# Mutations at the interface of a minibinder with an RNA 2',3'-cyclic phosphodiesterase

A proline set within a helix marks this site on the RNA 2',3'-cyclic phosphodiesterase of a Chloroflexota bacterium. Acidic and nonpolar residues surround it, and neighboring strands add a methionine, a valine and an arginine. The binder is an 87-residue helical miniprotein. All structures and binding changes here are computed predictions, unconfirmed by experiment.

Target sequence: MPMRMFVEAVLEQSTLDEVWSVGRRMAADPEFPDTSVRWVKRESLHLTLRFLGDIEPERLPDVTGALAELAGWGRFEVTLAAPGTFGGRRPRVIKIGFVEDDGFHRLRRLRSHLDGALAEIGVETEPGTFRPHLTLGRVRRQATREELAAIRAAVAAAPPLHRTTSIERVALVESTLLSDGPRYRRVAFAEL

Starting binder: GRRERLEKAERIAIPALKFLGQVFEGPEDLYRRVLEASARRLKRESGLSPEELVEFVREVAARAARERGFKPDEEVLRDFLRVIRGL

A model of the two together, with the target as the first chain:
Amino acid sequence: MPMRMFVEAVLEQSTLDEVWSVGRRMAADPEFPDTSVRWVKRESLHLTLRFLGDIEPERLPDVTGALAELAGWGRFEVTLAAPGTFGGRRPRVIKIGFVEDDGFHRLRRLRSHLDGALAEIGVETEPGTFRPHLTLGRVRRQATREELAAIRAAVAAAPPLHRTTSIERVALVESTLLSDGPRYRRVAFAEL
Amino acid sequence: GRRERLEKAERIAIPALKFLGQVFEGPEDLYRRVLEASARRLKRESGLSPEELVEFVREVAARAARERGFKPDEEVLRDFLRVIRGL
């Protein structure tokens, strides 16, 4: 039975606490349409480096071999940017991205290196542009036009974090969908 | 041919032994799933009988220890061979 998996760039706990607080401040605003957003749990906040989809158990050693090619790649820092959305005028995701500085470019190169290693074992490159971010919450399909406008306004008003944090390891993660959301389990690591 | 299949089989066996013995940090049920799946893949790709495959894996493990500086974890090797014998 296949396993649903992704690779994450592991963030410091204090950084995740700060990211989590952003969503909590929005949710606490009485003018924010909190019931229109499904917030990501604190323990589920993460930076996806690469989604893998369904992986057969027999392939797990190959995938971790690809991850191991990142060993000794070098630790680096990234800087969190202001909150934003994906979905344009109809926001679907509330997220925090990264300032496009030298650290951001290293993160893209790390992903590119991983993509190459995965391609060598027959795991195809993911289509589209890699846009690193942490998902804070997902906007419910039933959100009204007024609620969407309130969400956009709240996100636009949120101050940038300007938090710099270290990327020191990546992890291979299994995702299991439970009734109250996904559950993540780290099964292997590579130290940068 | 036979040589190509055995070379491919070695390229399956070594990563499996390294993963399960050195890299894996997940729960016992996942360890068992990967162990069993790797053994079945190895049998399929090598074309060897279970008895032949046991000897092949022992030789690969001994060669890895001697020539590559990689000594497979003894418990993992024992588990792997046990699963192979049951194929």

In the starting design, binder F19 in helix 1 lies against target L60, P61 and T64. Binder helix 2 presents the nonpolar L30, V34 and A37, followed by R41 and R44, which pair with target D62 and E58, respectively.

## G26S

The predicted outcome of G26S is a large gain in binding. Binder G26, in the loop before helix 2, only grazes target V187, and serine has no lasting target contact. Binder E25 loses its backbone hydrogen bond to V187 and its contact with target F189, while binder L30 reaches target L60. The less flexible serine may act indirectly, by reshaping the loop. This mutant becomes the current lead.

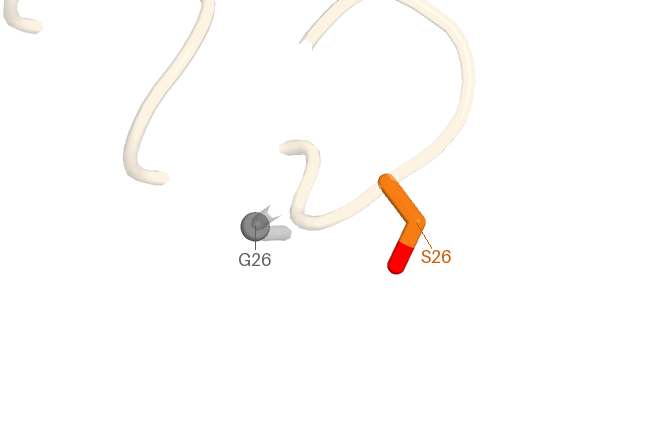
G26S, with the old binder overlaid on the new pose and no target residue near enough to draw; close-ups show old side chains in gray, new ones in orange and target residues in blue. Each close-up shows one of several predicted models, with close polar atoms joined by dashes; a bond that most other predictions lack is treated as absent in the text.

## R44E

Variant R44E behaves as a compromised binder in the model. In helix 2, R44 forms a salt bridge with target E58, whereas glutamate finds no stable partner, and binder L30 also parts from target L60. A negative charge probably suits this acidic edge poorly. The mutation is dropped.

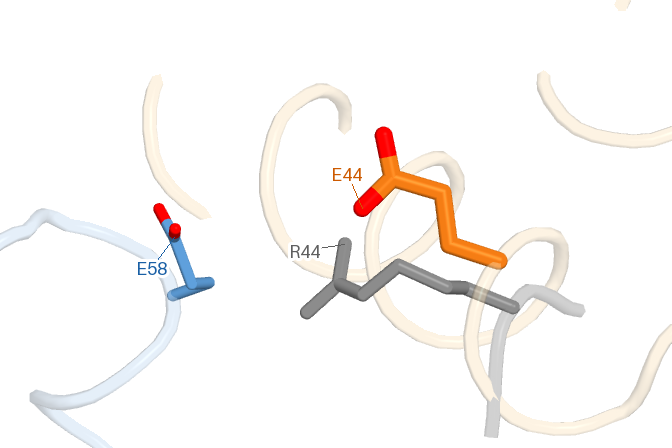
R44E beside target E58.

## P27A

In the modelled complex, the P27A mutant binds more favorably than the current lead. The loop proline rests against target R185, which alanine only brushes, and binder E45 comes near the similarly charged target E58. These contacts do not explain the gain, although removing the proline ring may let the loop relax. P27A joins G26S in the current lead.

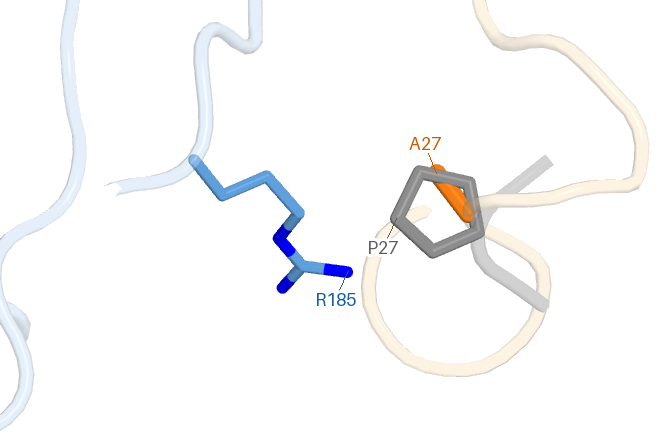
P27A beside target R185.

## A37S and R44H

Adding A37S and R44H to the current lead is predicted to loosen its grip. Both lie in helix 2. Serine keeps alanine's contacts with target P57 and E58, but histidine gives up the salt bridge to E58. Binder V34 gains contact with P57, and binder E45 is no longer near E58. The lost bridge is a plausible cause, as with R44E, though a cost from the polar serine cannot be excluded. Neither mutation is kept.

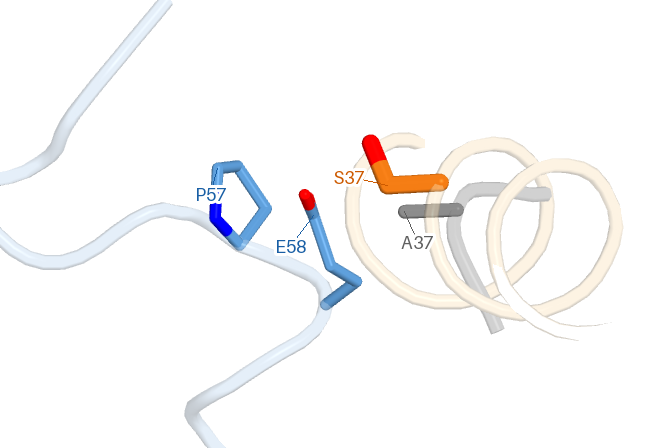
A37S with target P57 and E58.

## F19I and L30D

The computed result of F19I with L30D is a large loss of binding. In the current lead, F19 covers target L60, P61 and T64, while L30 nestles against target M3, L60 and V187. The mutant cannot be placed reliably, so its contacts are unknown. Shrinking the aromatic side chain and putting a charge into a nonpolar patch could each be costly. Both mutations are discarded.

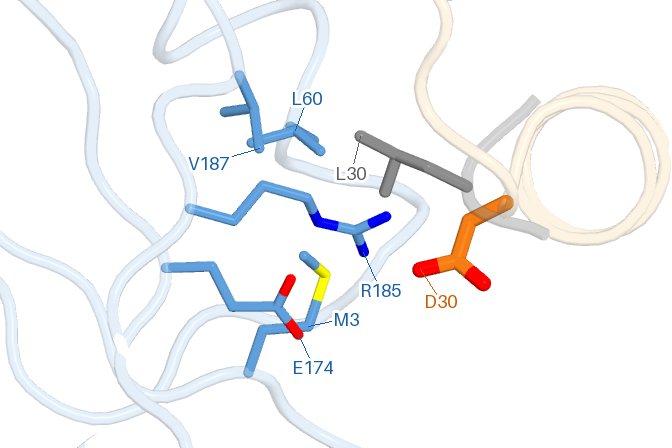
L30D overlaid on the earlier design's pose, with target M3, L60, E174, R185 and V187.

## R33A and E75R

The R33A and E75R mutant is predicted to be an improved binder. In helix 2, R33 hydrogen-bonds to the backbone of target M1. Alanine instead sits against target P57, which binder V34 now also reaches, and binder E45 is no longer close to target E58. Binder position 75, in helix 4, has no persistent target contact in either form. Closer nonpolar packing around P57 may account for the gain, but a longer-range charge effect of E75R remains possible. Both mutations enter the current lead.

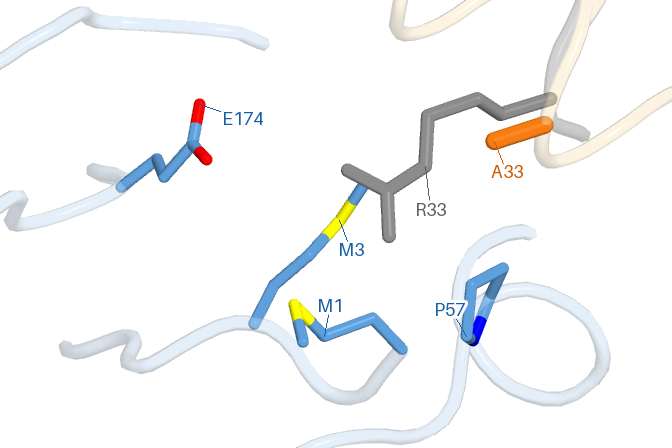
R33A with target M1, M3, P57 and E174.

## D29W

In the computed complex, the D29W mutant binds less favorably than the current lead. At this stage D29, early in helix 2, forms a salt bridge with target R185. Tryptophan spreads across target M3, E174 and R185, but the added surface apparently fails to replace the charge pair. D29 stays.

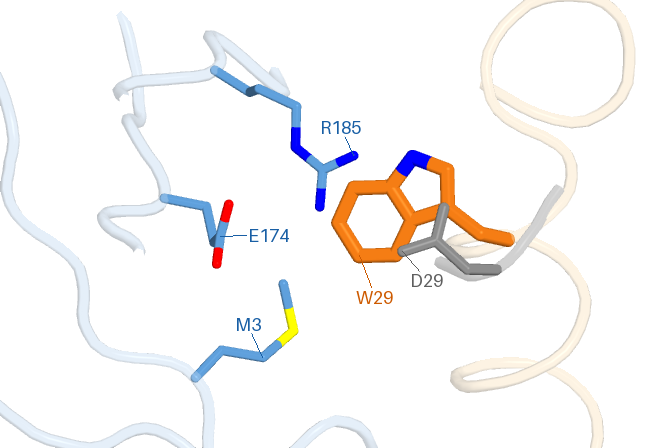
D29W with target M3, E174 and R185.

## F19A and A33F

Introducing F19A and A33F greatly weakens the binder's predicted hold. Alanine at position 19 retains target T64 but loses L60 and P61, while phenylalanine at position 33 touches target L60 as well as P57.

The binder also shifts. Its Q22 meets target F189 through packing and a backbone hydrogen bond, and its F24 meets target R186. Meanwhile binder P15, L30 and V34 lose target P61, M3 and P57, respectively. Removing the F19 ring may unseat helix 1, or the new ring may displace helix 2. Neither mutation is carried forward.

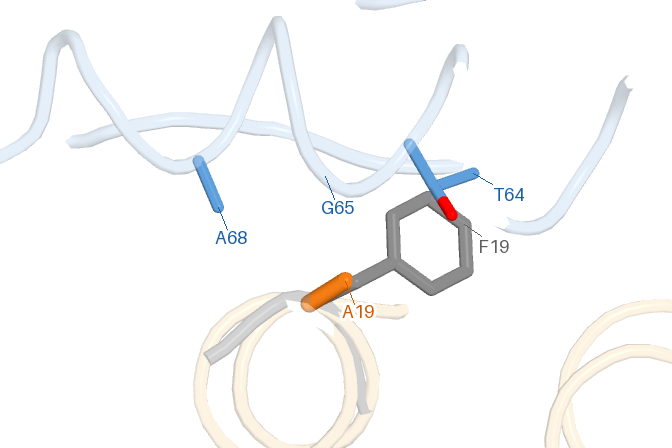
F19A, with the old binder overlaid on the new pose, beside target T64, G65 and A68.

## P15Y and K18M

The expected outcome of P15Y with K18M is a loss of binding. In helix 1, P15 touches target P61, and tyrosine extends this contact to target G65. Neither lysine nor methionine at binder position 18 engages the target steadily, and binder L30 loses target L60. This mutant alone cannot show which mutation is responsible, and both are set aside.

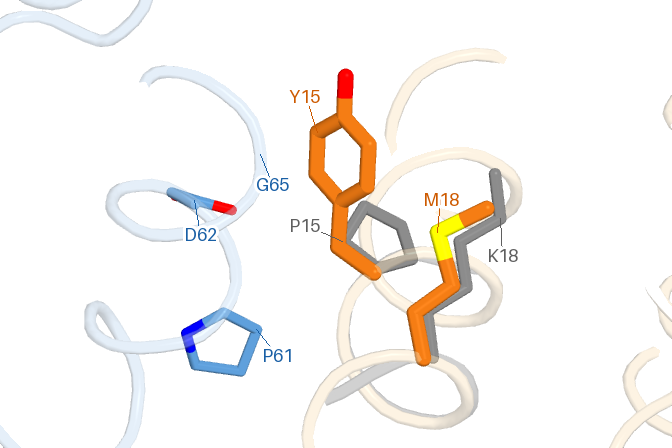
P15Y and K18M with target P61, D62 and G65.

## D29E

Variant D29E is modelled as a severely compromised binder. Glutamate preserves the charge, yet the salt bridge to target R185 dwindles to a glancing contact. Together with D29W, this suggests that the position needs a carboxylate at a particular distance from the backbone, with little allowance for an extra methylene group. The current lead keeps aspartate.

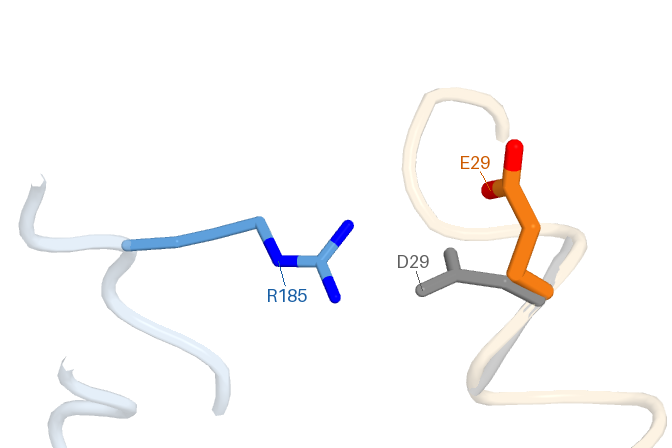
D29E beside target R185.

## P15Y

In the predicted complex, the P15Y mutant binds about as favorably as the current lead. Tyrosine again keeps proline's contact with target P61 and adds G65, to no evident benefit. The earlier loss with P15Y and K18M therefore probably involves K18M, alone or in combination, even though binder K18 has no stable target partner. P15 is retained.

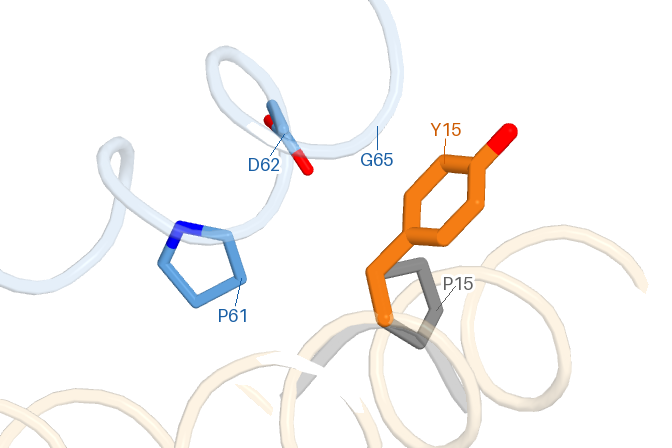
P15Y with target P61, D62 and G65.

## A33L

Grafting A33L onto the current lead leaves its computed grip essentially unchanged. Leucine contacts target P57 as alanine does, while binder V34 loses that contact. The larger side chain may simply take over packing that its neighbor supplied. The current lead keeps A33.

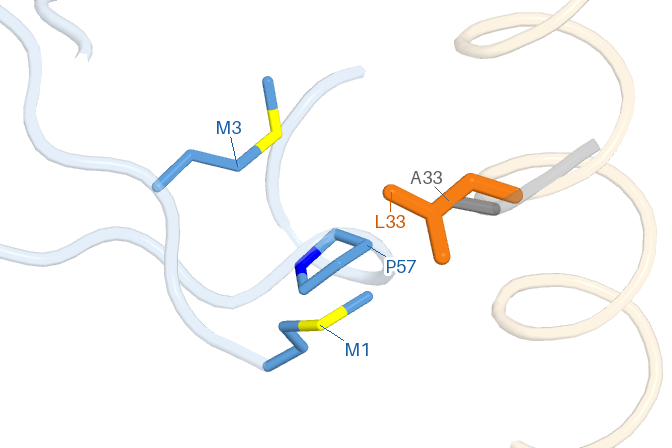
A33L with target M1, M3 and P57.

## I12Y and A62E

The predicted outcome of I12Y with A62E is no real change in binding. Binder I12, in helix 1, has no regular target contact, whereas tyrosine hydrogen-bonds to the backbone of target E58 and lies against target P61 and D62. Binder position 62, in helix 3, stays out of the interface. Binder A16 gains contact with P61 as binder F19 loses it, so gains and losses may cancel. Neither mutation is adopted.

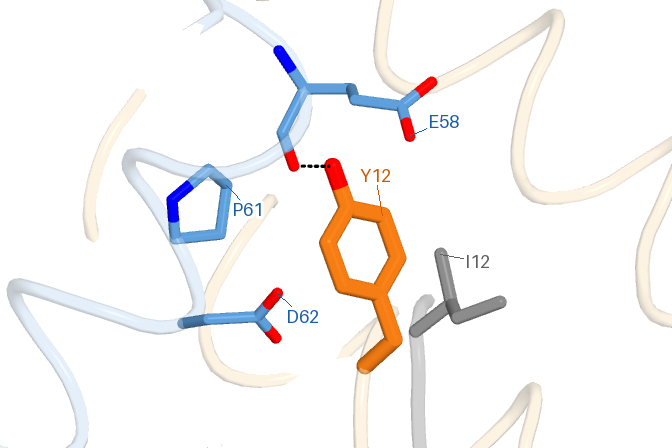
I12Y with target E58, P61 and D62.

## R41Y

Variant R41Y behaves in the model as a binder roughly equivalent to the current lead. In helix 2, R41 rests on target E58, hydrogen-bonds to its backbone and forms a salt bridge with target D62, but also sits near the positive target R59. Tyrosine keeps only the packing against E58, and binder R44 loses its bridge to that residue. Relief of the repulsion from R59, together with aromatic packing, may offset these losses. R41 remains.

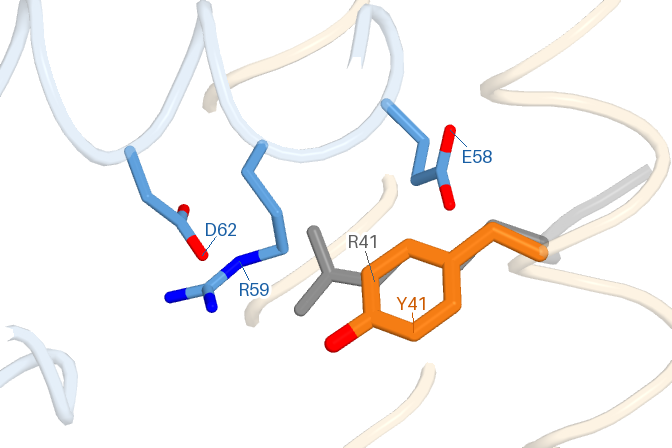
R41Y with target E58, R59 and D62.

## P15Y and A27D

In the modelled complex, the P15Y and A27D mutant binds far less favorably than the current lead. Tyrosine reaches beyond target P61 to D62 and G65. In the loop, aspartate turns alanine's faint contact with target R185 into a salt bridge, but binder D29 loses its own bridge to R185. Binder L30 and V34 also lose target L60 and P57, respectively.

Because P15Y alone is neutral, A27D is the likely cause, at least in this pairing. It may compete with D29 for the arginine and disturb the seating of helix 2. Both mutations are dropped.

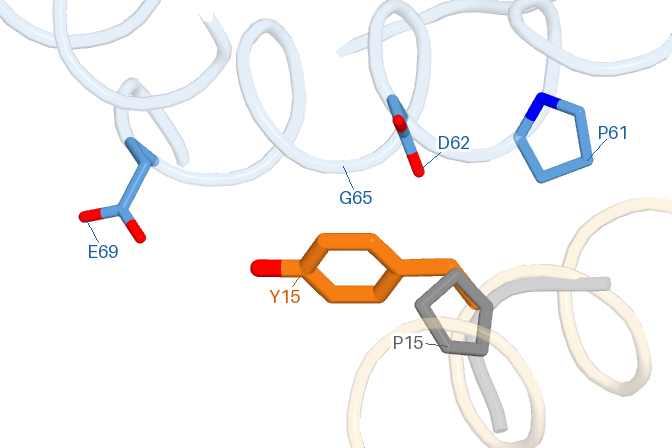
P15Y with target P61, D62, G65 and E69.

## I12Y and P15Y

Placing I12Y and P15Y on the current lead leaves its predicted hold about the same. Unlike isoleucine, Y12 bonds to the backbone of target E58 and touches target P61 and D62. Y15 adds target G65 to proline's contact with P61, and binder A16 also meets P61. These extra helix 1 contacts bring no clear advantage, for reasons the structure does not reveal. The current lead is unchanged.

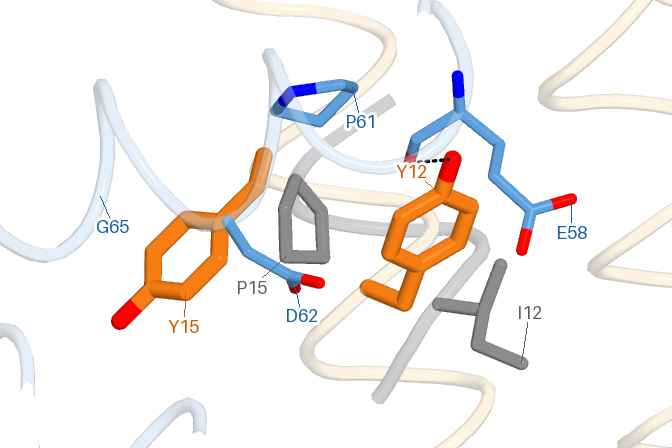
I12Y and P15Y with target E58, P61, D62 and G65.

## The final design

The best design overall carries G26S, P27A, R33A and E75R, and is predicted to bind far better than the starting binder.

Final binder: GRRERLEKAERIAIPALKFLGQVFESAEDLYRAVLEASARRLKRESGLSPEELVEFVREVAARAARERGFKPDERVLRDFLRVIRGL

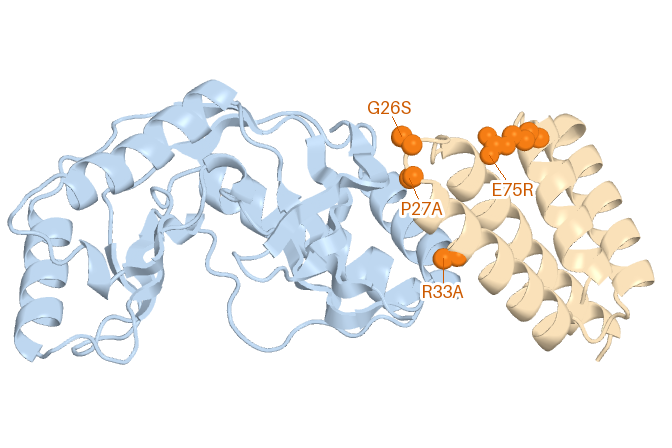
The whole final complex, with the target in pale blue, the binder in pale orange and side chains that differ from the start as orange spheres.

## What this target wants from a binder

The predictions favor a nonpolar center flanked by charge pairs. Binder F19, L30 and V34 surround target L60, with F19 and V34 also covering P61 and L30 reaching M3 and V187. Binder A33 and A37 fit against target P57, and leucine serves equally at position 33. In the binder loop, serine at 26 and alanine at 27 are favored despite making little direct contact.

On one flank, the predictions favor aspartate at binder position 29, opposite target R185. On the other, they favor arginine at binder position 44, facing target E58, while position 41 accepts arginine or tyrosine.

They disfavor glutamate at binder position 44 and glutamate or tryptophan at 29. Paired mutations also argue, less directly, against shrinking F19, charging L30, replacing K18 with methionine or placing a competing acid at 27. Tyrosines at binder positions 12 and 15 are tolerated, but their extra contacts add nothing clear to predicted binding.